The target was a YjgF family translation initiation inhibitor.

Target sequence: MRSKTLSQNIQAFNLYNPSQLFNPKAFAFSHVAEVRHFNRTLHVSGQGGQNIHGQLSADFSTQLQQCFDNIQYILQDRAATLADIAVLKIYIVDHNTKKHQLLIEIMQQLWQGLEFPACTLIPVPCLALSGMQIEIEATAYTL

Starting minibinder: DKEDIIENIEKLTRQVVHIIKQAIKLEKNKANGGMTETSKKGTLEAIDRRLSVIEELLKELKEQ

Co-folded model of the target and the binder:
């Protein structure tokens, strides 16, 4: 006999913030992504700030926005969206408080009205190509 | 129960609204060529999946 409610299976994963931990919303992440019932896993290769022509802006904020634009295009191509991202890993060259705040601001805009994915920010000495200042790796799960 | 069903309908509705708003922004961003037909189709499929679950939850809510 089938369950009367579908509340447990409305999406591939759920995002949790245990009450014993600080509230991470101000930092644009969730403590846990619990994956239970999914049809597909999408492992998005780390995205740099390159546009369609492979060009990198010198501006960190422009590269940051382009990373998320690139991720969105990849997800859409595979019938997925930012709401399907369970986990982010964010690699930042020459990390500082200003870059961290810019990241939080963009993520607050992009996930407005949604719960934030689990996230790790990793300062790095450099990335694969000259001029890359940020790279973002996403893992998505869909029904 | 009714409260859980309503909360899930609300959550999925926010996701649909979000998907549409992001699609509008990306389509307007002509520097990246806007959205391809594949991206538009994939976006519509992501919306449709959520709407289908919302319809099932609304049916379940009527039965409560």
């Amino acid at each position: 006999m089938r369950s009367k409610t579908l509340s447990q299976n409305i999406q591939a994963f759920n995002l949790y913030n245990p009450s014993q931990l600080f509230n991470p919303k101000a930092f644009a992440f969730s403590h846990v992504a619990e994956v239970r019932h999914f049809n597909r896993t999408l492992h998005v290769s780390g995205q740099g700030g390159q546009n369609i022509h492979g060009q990198l802006s010198a501006d960190f904020s422009t590269q940051l926005q382009q990373c998320f634009d690139n991720i969105q295009y990849i997800l859409q191509d595979r019938a997925a969206t930012l709401a399907d991202i369970a986990v982010l890993k964010i690699y930042i060259v020459d990390h500082n408080t200003k870059k961290h705040q810019l990241l939080i601001e963009i993520m607050q805009q992009l996930w407005q009205g949604l719960e934030f994915p689990a996230c790790t920010l990793i300062p790095v000495p450099c990335l694969a190509l000259s001029g890359m200042q940020i790279e973002i790796e996403a893992t998505a799960y869909t029904l | 129960d009714k409260e859980d069903i309503i909360e899930n309908i609300e959550k999925l509705t926010r996701q649909v609204v979000h998907i549409i708003k992001q699609a509008i922004k990306l389509e307007k961003n002509k520097a990246n060529g806007g959205m391809t037909e594949t991206s538009k189709k994939g976006t519509l499929e992501a919306i449709d999946r959520r709407l289908s679950v919302i319809e099932e939850l609304l049916k379940e809510l009527k039965e409560q």

All structures and effects on binding here were computed, and none was tested by experiment.

The first mutant of the binder was Arg14→Tyr/Gln22→Leu/Met35→Gln. In helix 1, Arg14 had grazed target Gly113 and Leu114, and Gln22 target Gln72, Gln109 and Leu110, while Met35, in the loop, brushed target Tyr73 and Gln76. The model judged it far less likely to bind than its parent, the starting design. No reliable complex emerged, leaving the cause unexplained.

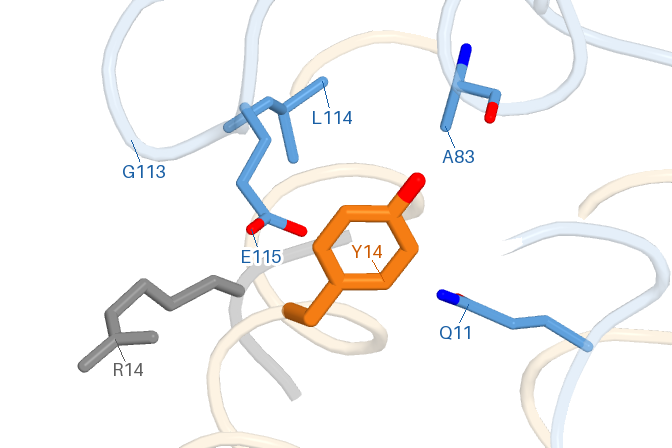
Arg14→Tyr laid onto the parent's pose, with the old side chain gray, the new one orange, and target residues, including Gly113 and Leu114, blue. Only one of the repeated predictions is pictured each time, with dashes for its possible hydrogen bonds; the discussion ignores those that don't recur across predictions.

Leu12→Phe/Asn29→Ala changed a helix 1 leucine resting on target Ile10 and a loop asparagine skimming target Asp69. Predicted binding became less likely. Phe12 still met target Ile10, but the hydrogen bond to target Gln11 passed from binder Gln15 to Lys11, perhaps because the larger ring shifted the helix.

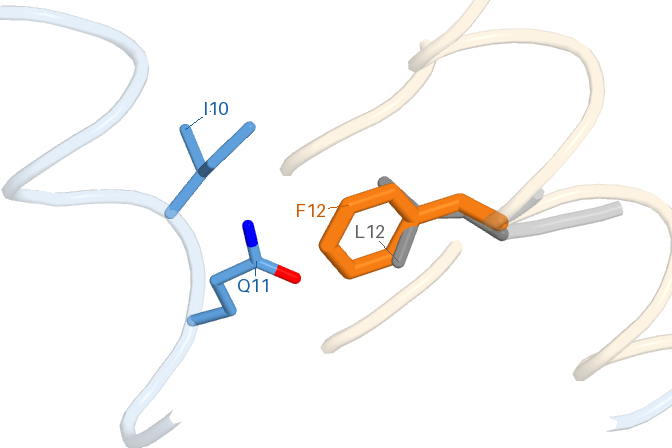
Leu12→Phe beside target Ile10 and Gln11.

Next came Asn8→His/Ala46→Phe/Glu56→Tyr. Binder Asn8, in helix 1, had lain against target Ser7 and Ile10; in helix 2, Ala46 grazed target Ala79 and Thr81, and Glu56 met target Leu6. This mutant was much less likely to bind, by the model. It could not be placed with confidence, and the added rings may have been too bulky.

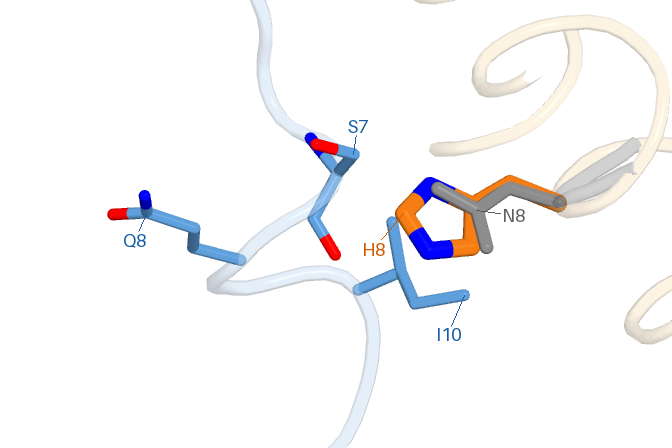
Asn8→His laid onto the parent's pose, near target Ser7, Gln8 and Ile10.

In Met35→Leu/Thr38→Gln/Val53→Leu, the loop methionine had only brushed target Tyr73 and Gln76, while helix 2's Thr38 and Val53 touched target Asp77 and Ile10, respectively. The model found binding more likely, and this became the parent. Leu35 settled against target Tyr73, Gln38 hydrogen-bonded to the backbone of target Asp77, and Leu53 spanned target Leu6 and Ile10. Binder Gln22 also bonded to target Gln72. Longer reach at 38 and 53 may have helped, though no swap was isolated.

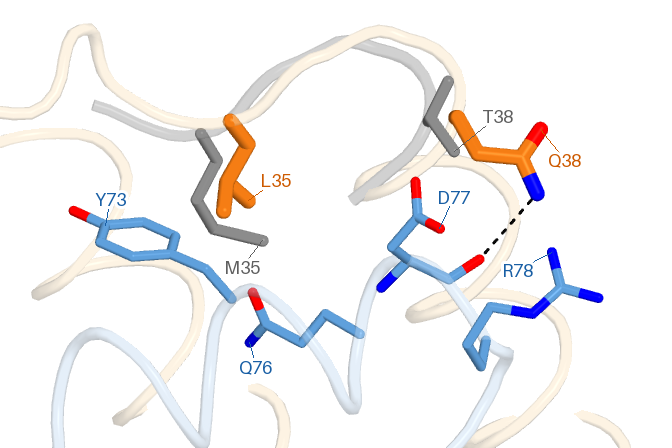
Thr38→Gln and Met35→Leu with target Tyr73, Gln76 and Asp77.

His18→Gln/Arg49→Asp altered both helices. His18 had touched target Leu82 and Leu114 and bonded to the backbone of target Leu110; Arg49, though near target Arg40, bonded to the target's Ala79 backbone and paired with its Asp84. The mutant was modeled as less likely to bind. Gln18 bonded to the backbone of target Gln112 instead, while Asp49 held no lasting contact, plausibly being too short and repelled by target Asp84.

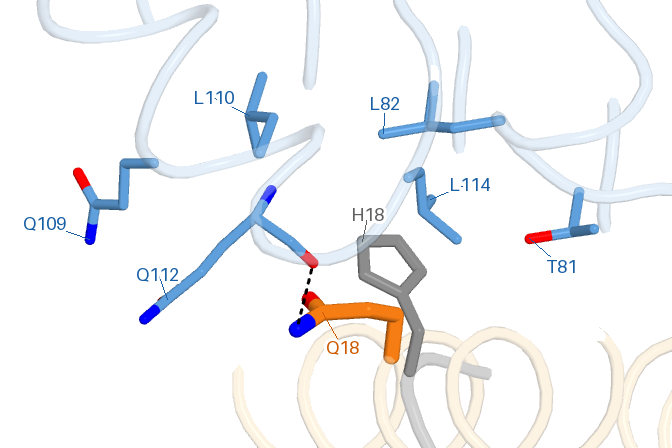
His18→Gln among target Leu110, Gln112 and Leu114.

Lys25→Leu/Ala46→Tyr replaced helix residues in faint contact with target Leu110 and Ala79, respectively. The predicted chance of binding fell sharply. Leu25 found no stable partner, and Tyr46 pressed against target Ala80 and Thr81. Contacts rearranged elsewhere, and binder Lys11 lost its salt bridge to target Glu115, suggesting that the ring had levered the binder aside.

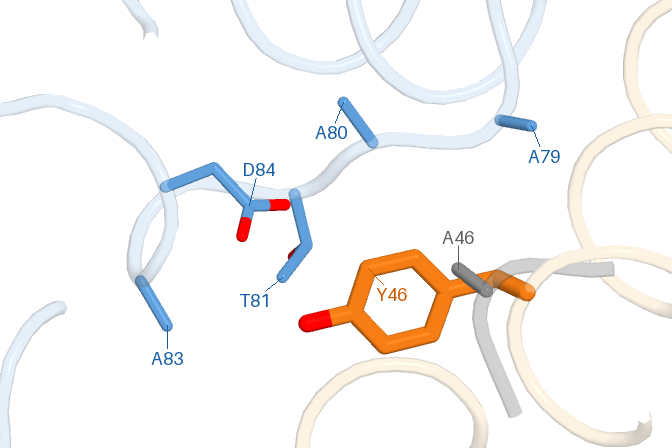
Ala46→Tyr beside target Ala79, Ala80 and Thr81.

Both residues changed in Asn8→Ile/Leu12→Val had leaned on target Ile10, and Asn8 also hydrogen-bonded to the backbone of target Ser7. Binding was far less likely in the model, which gave no dependable pose. Isoleucine cannot supply that side-chain bond, and two β-branched residues may have suited the helix poorly.

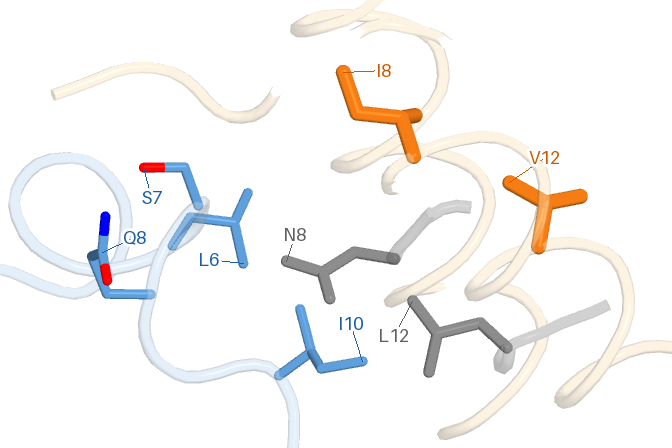
Asn8→Ile/Leu12→Val laid onto the parent's pose, near target Ser7 and Ile10.

Ala23→Leu/Gly42→Val enlarged a small residue in each helix; both had grazed target Gln76, and Gly42 also target Ala79. The model made this mutant much less likely to bind. Its placement was uncertain, so crowding was only a guess, but a light contact need not mean spare room.

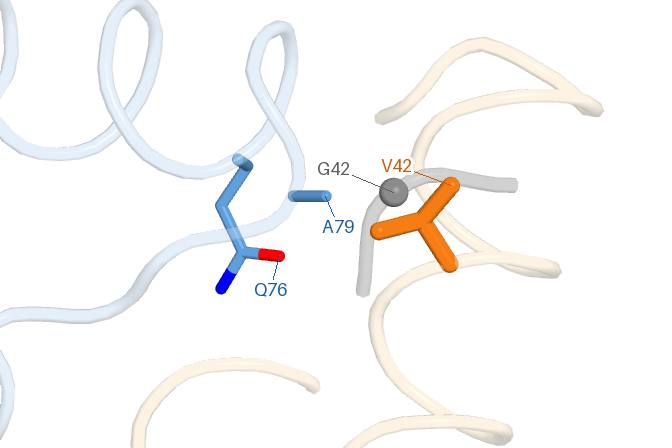
Gly42→Val with target Gln76 and Ala79.

Ser39→Gln/Leu53→Ile lay in helix 2, where Ser39 had touched target Gln76, and Leu53 target Leu6 and Ile10. Predicted to be more likely to bind, it became the new parent. Gln39 hydrogen-bonded to the backbone of target Tyr73 and lay across the target's Tyr73, Gln76 and Asp77, while Ile53 kept only target Ile10. The longer amide offered a plausible explanation, although the swaps were not separated.

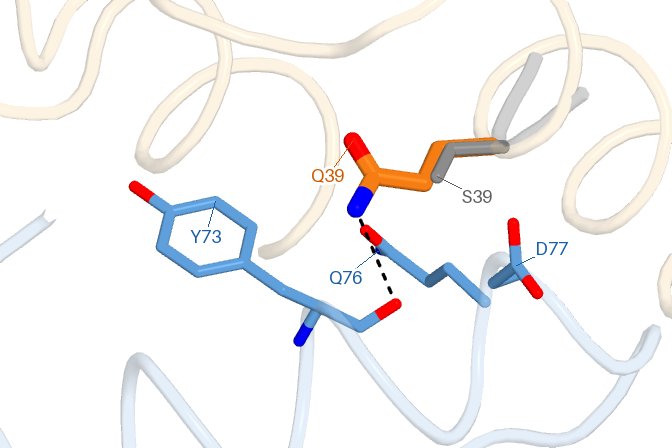
Ser39→Gln with target Tyr73, Gln76 and Asp77.

Asp1→Ser/Ile19→Thr changed the binder's first residue, which had no regular partner, and a helix 1 isoleucine resting on target Thr81. The modeled likelihood of binding hardly moved, and the parent stayed. Ser1 remained free and Thr19 still met target Thr81, so a smaller, more polar side chain seemed sufficient there.

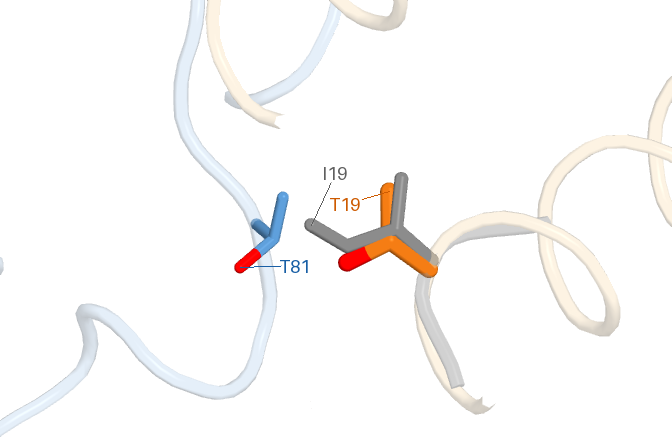
Ile19→Thr beside target Thr81.

In Leu26→Arg/Leu57→Trp, the helix 1 leucine had covered target Asp69, Gln72 and Tyr73, and the helix 2 leucine target Ile10. By the model, binding became less likely. Yet Arg26 gained a salt bridge to target Asp69 and a hydrogen bond to target Gln72. Trp57 bonded to the backbone of target Ser7, as binder Asn8 lost that bond and binder Glu56 left target Leu6. The new contacts may not have repaid those displaced.

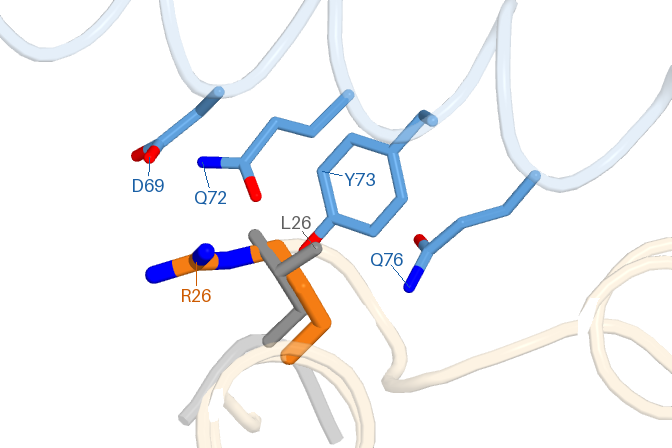
Leu26→Arg with target Asp69, Gln72 and Tyr73.

Gln39→Arg/Arg50→Ser exchanged the glutamine bonded to target Tyr73 and a helix 2 arginine paired with target Asp84. This one came out far less likely to bind in the prediction. Arg39 still touched target Tyr73 and Gln76 but lacked the backbone bond, and Ser50 made no lasting contact. Losing either polar anchor could have been responsible.

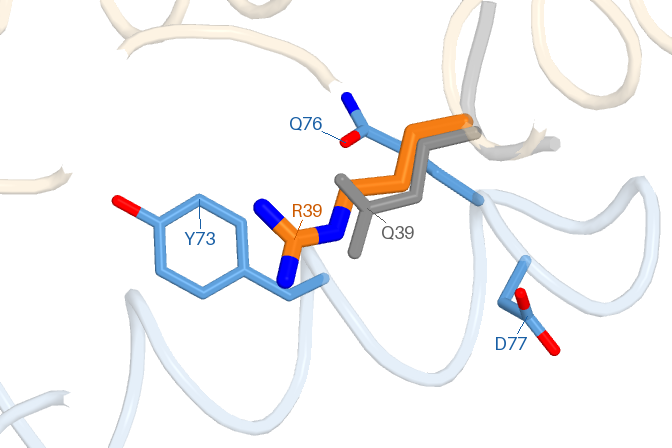
Gln39→Arg with target Tyr73, Gln76 and Asp77.

Gln22→Gly/Gln39→Trp replaced glutamines hydrogen-bonded to target Gln72 and the target's Tyr73 backbone, respectively. The computed chance of binding dropped. Trp39 preserved its predecessor's contacts, but Gly22 scarcely reached target Gln72. Despite new hydrogen bonds elsewhere, the missing side chain, or glycine's tendency to loosen helices, may have been costly.

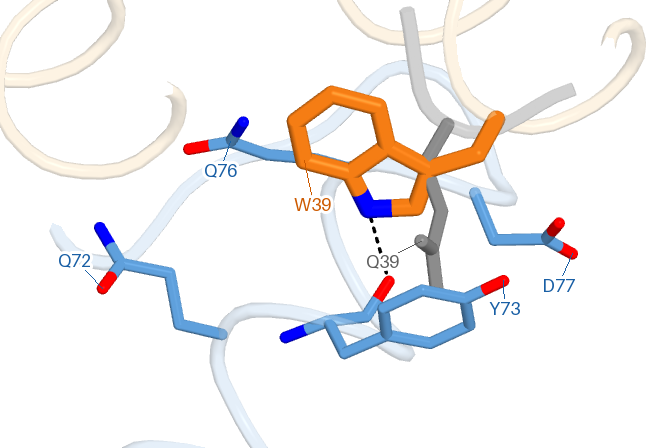
Gln39→Trp among target Gln72, Tyr73, Gln76 and Asp77.

Before Asn32→Gly/Gly42→Phe, the loop asparagine had bonded to target Gln66 and rested on target Tyr73, while Gly42 skimmed target Gln76 and Ala79. The model rated the mutant much less likely to bind. Gly32 lost the bond, and Phe42 lay on target Asp77 and Ala79 as binder Gln38 lost its hold on that aspartate. A looser loop or an intruding ring could explain it.

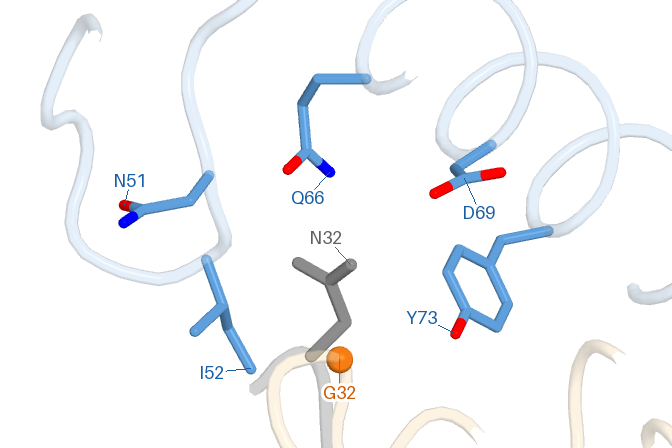
Asn32→Gly near target Ile52, Gln66 and Tyr73.

Ile19→Leu/Leu35→Lys/Glu45→Ser spanned helix 1, the loop and helix 2, where the old residues met target Thr81, Tyr73 and Ala79, respectively. Binding was predicted to be far less likely. Without a trustworthy complex, the contacts could not say why.

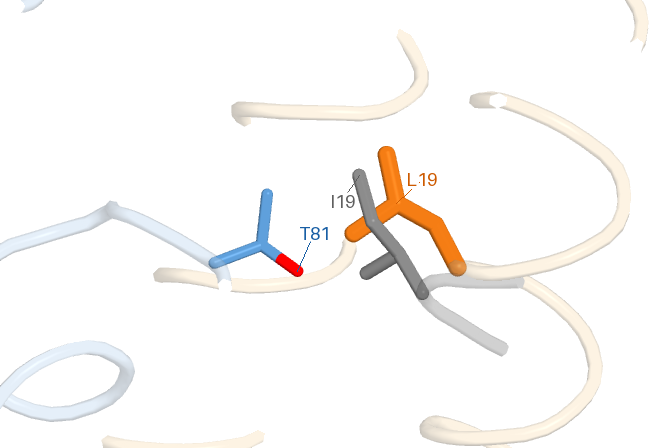
Ile19→Leu beside target Thr81.

Glu45→Leu/Glu56→Lys removed two helix 2 acids lying against target Ala79 and Leu6. It was about as likely to bind as the parent, by the model, and was not kept. Both new side chains retained those partners, suggesting that these contacts depended little on charge.

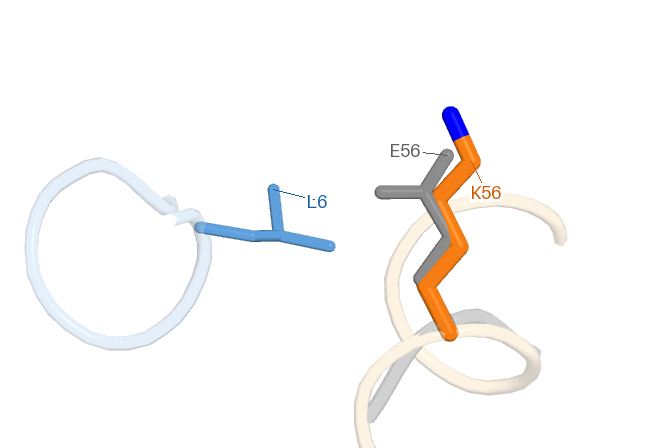
Glu56→Lys beside target Leu6.

Asn8→Leu/Arg49→Met put hydrophobic side chains in place of residues bonded to the backbone at target Ser7 and Ala79; Arg49 had also engaged target Asp84 and Leu143. The model found binding less likely. Leu8 still touched target Ser7 and Ile10, but Met49 merely brushed target Leu143. Packing apparently could not replace the hydrogen bonds and salt bridge.

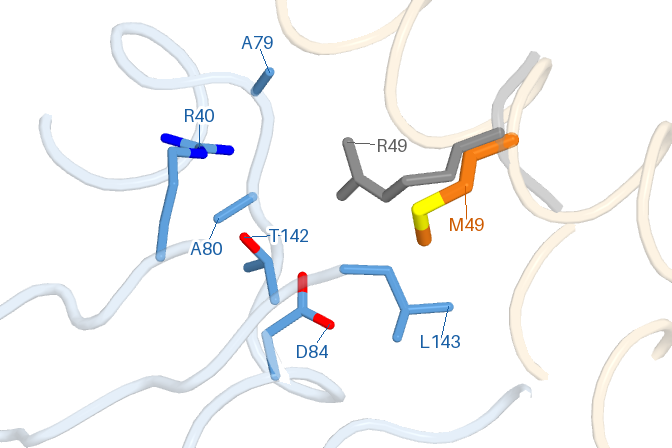
Arg49→Met with target Arg40, Ala79, Asp84 and Leu143.

Ile19→Ala/Leu35→Ala trimmed side chains resting on target Thr81 and Tyr73. The predicted likelihood of binding was essentially unchanged, so the parent remained. Ala19 still met target Thr81, while Ala35 only grazed target Tyr73 and Gln76. Bulk seemed dispensable at both positions, though new contacts elsewhere may have compensated.

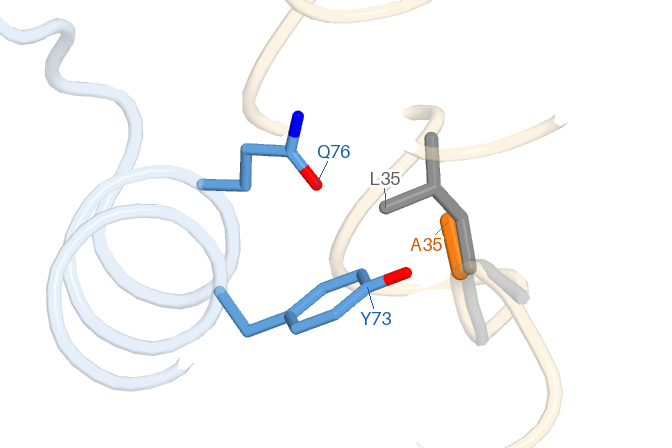
Leu35→Ala near target Tyr73 and Gln76.

His18→Asn/Ile19→Thr changed neighbors in helix 1. His18 had bonded to the target's Leu110 backbone and touched its Leu82 and Leu114, while Ile19 met target Thr81. This mutant was more likely to bind, by the model, and was kept. Asn18 bonded to the backbones of both target Leu110 and Gln112, and Thr19 stayed on target Thr81. Binder Gln22 traded its bond to target Gln72 for one to the target's Leu110 backbone. Since Thr19 had appeared neutral earlier, the short amide at 18 was the likelier cause.

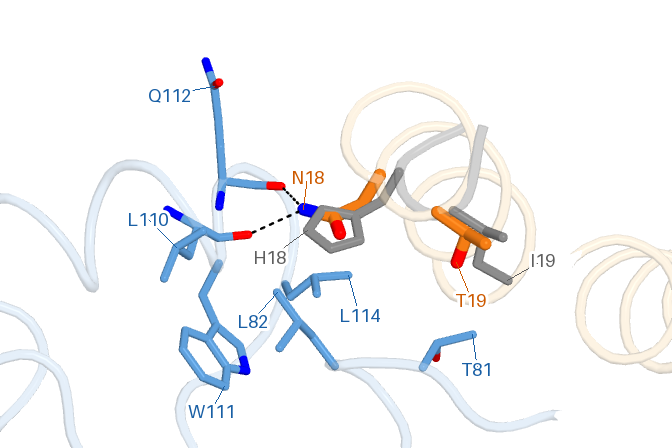
His18→Asn/Ile19→Thr with target Thr81, Leu110, Gln112 and Leu114.

That mutant was the best overall, and was predicted to be far more likely to bind than the start. It carried His18→Asn/Ile19→Thr/Met35→Leu/Thr38→Gln/Ser39→Gln/Val53→Ile.

Final sequence: DKEDIIENIEKLTRQVVNTIKQAIKLEKNKANGGLTEQQKKGTLEAIDRRLSIIEELLKELKEQ

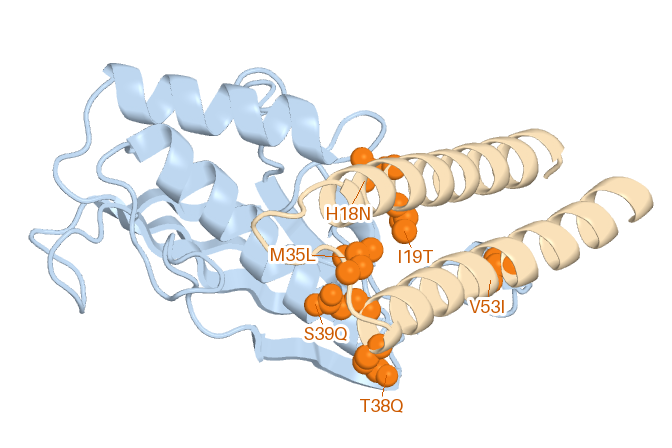
The final complex, with the target pale blue, the binder pale orange, and side chains that differ from the start as orange spheres.

Taken together, the predictions favored polar side chains that reached the target's backbone: binder Asn8 to target Ser7, Asn18 to target Leu110 and Gln112, Gln22 to target Leu110, Gln38 to target Asp77, Gln39 to target Tyr73, and Arg49 to target Ala79. The favored designs also kept binder Asn32 bonded to target Gln66, and salt bridges from binder Lys11 and Arg50 to target Glu115 and Asp84. Aliphatic residues at binder positions 12, 53 and 57 covered target Ile10, and binder Leu26 lay against target Tyr73.

The model tolerated smaller residues at binder positions 19 and 35 and altered charge at 45 and 56. Because swaps always came in groups, the warnings were less certain for any one position, but the predictions argued against bulk at 42 and 46, aromatic rings around target Ile10, and giving up the polar anchors.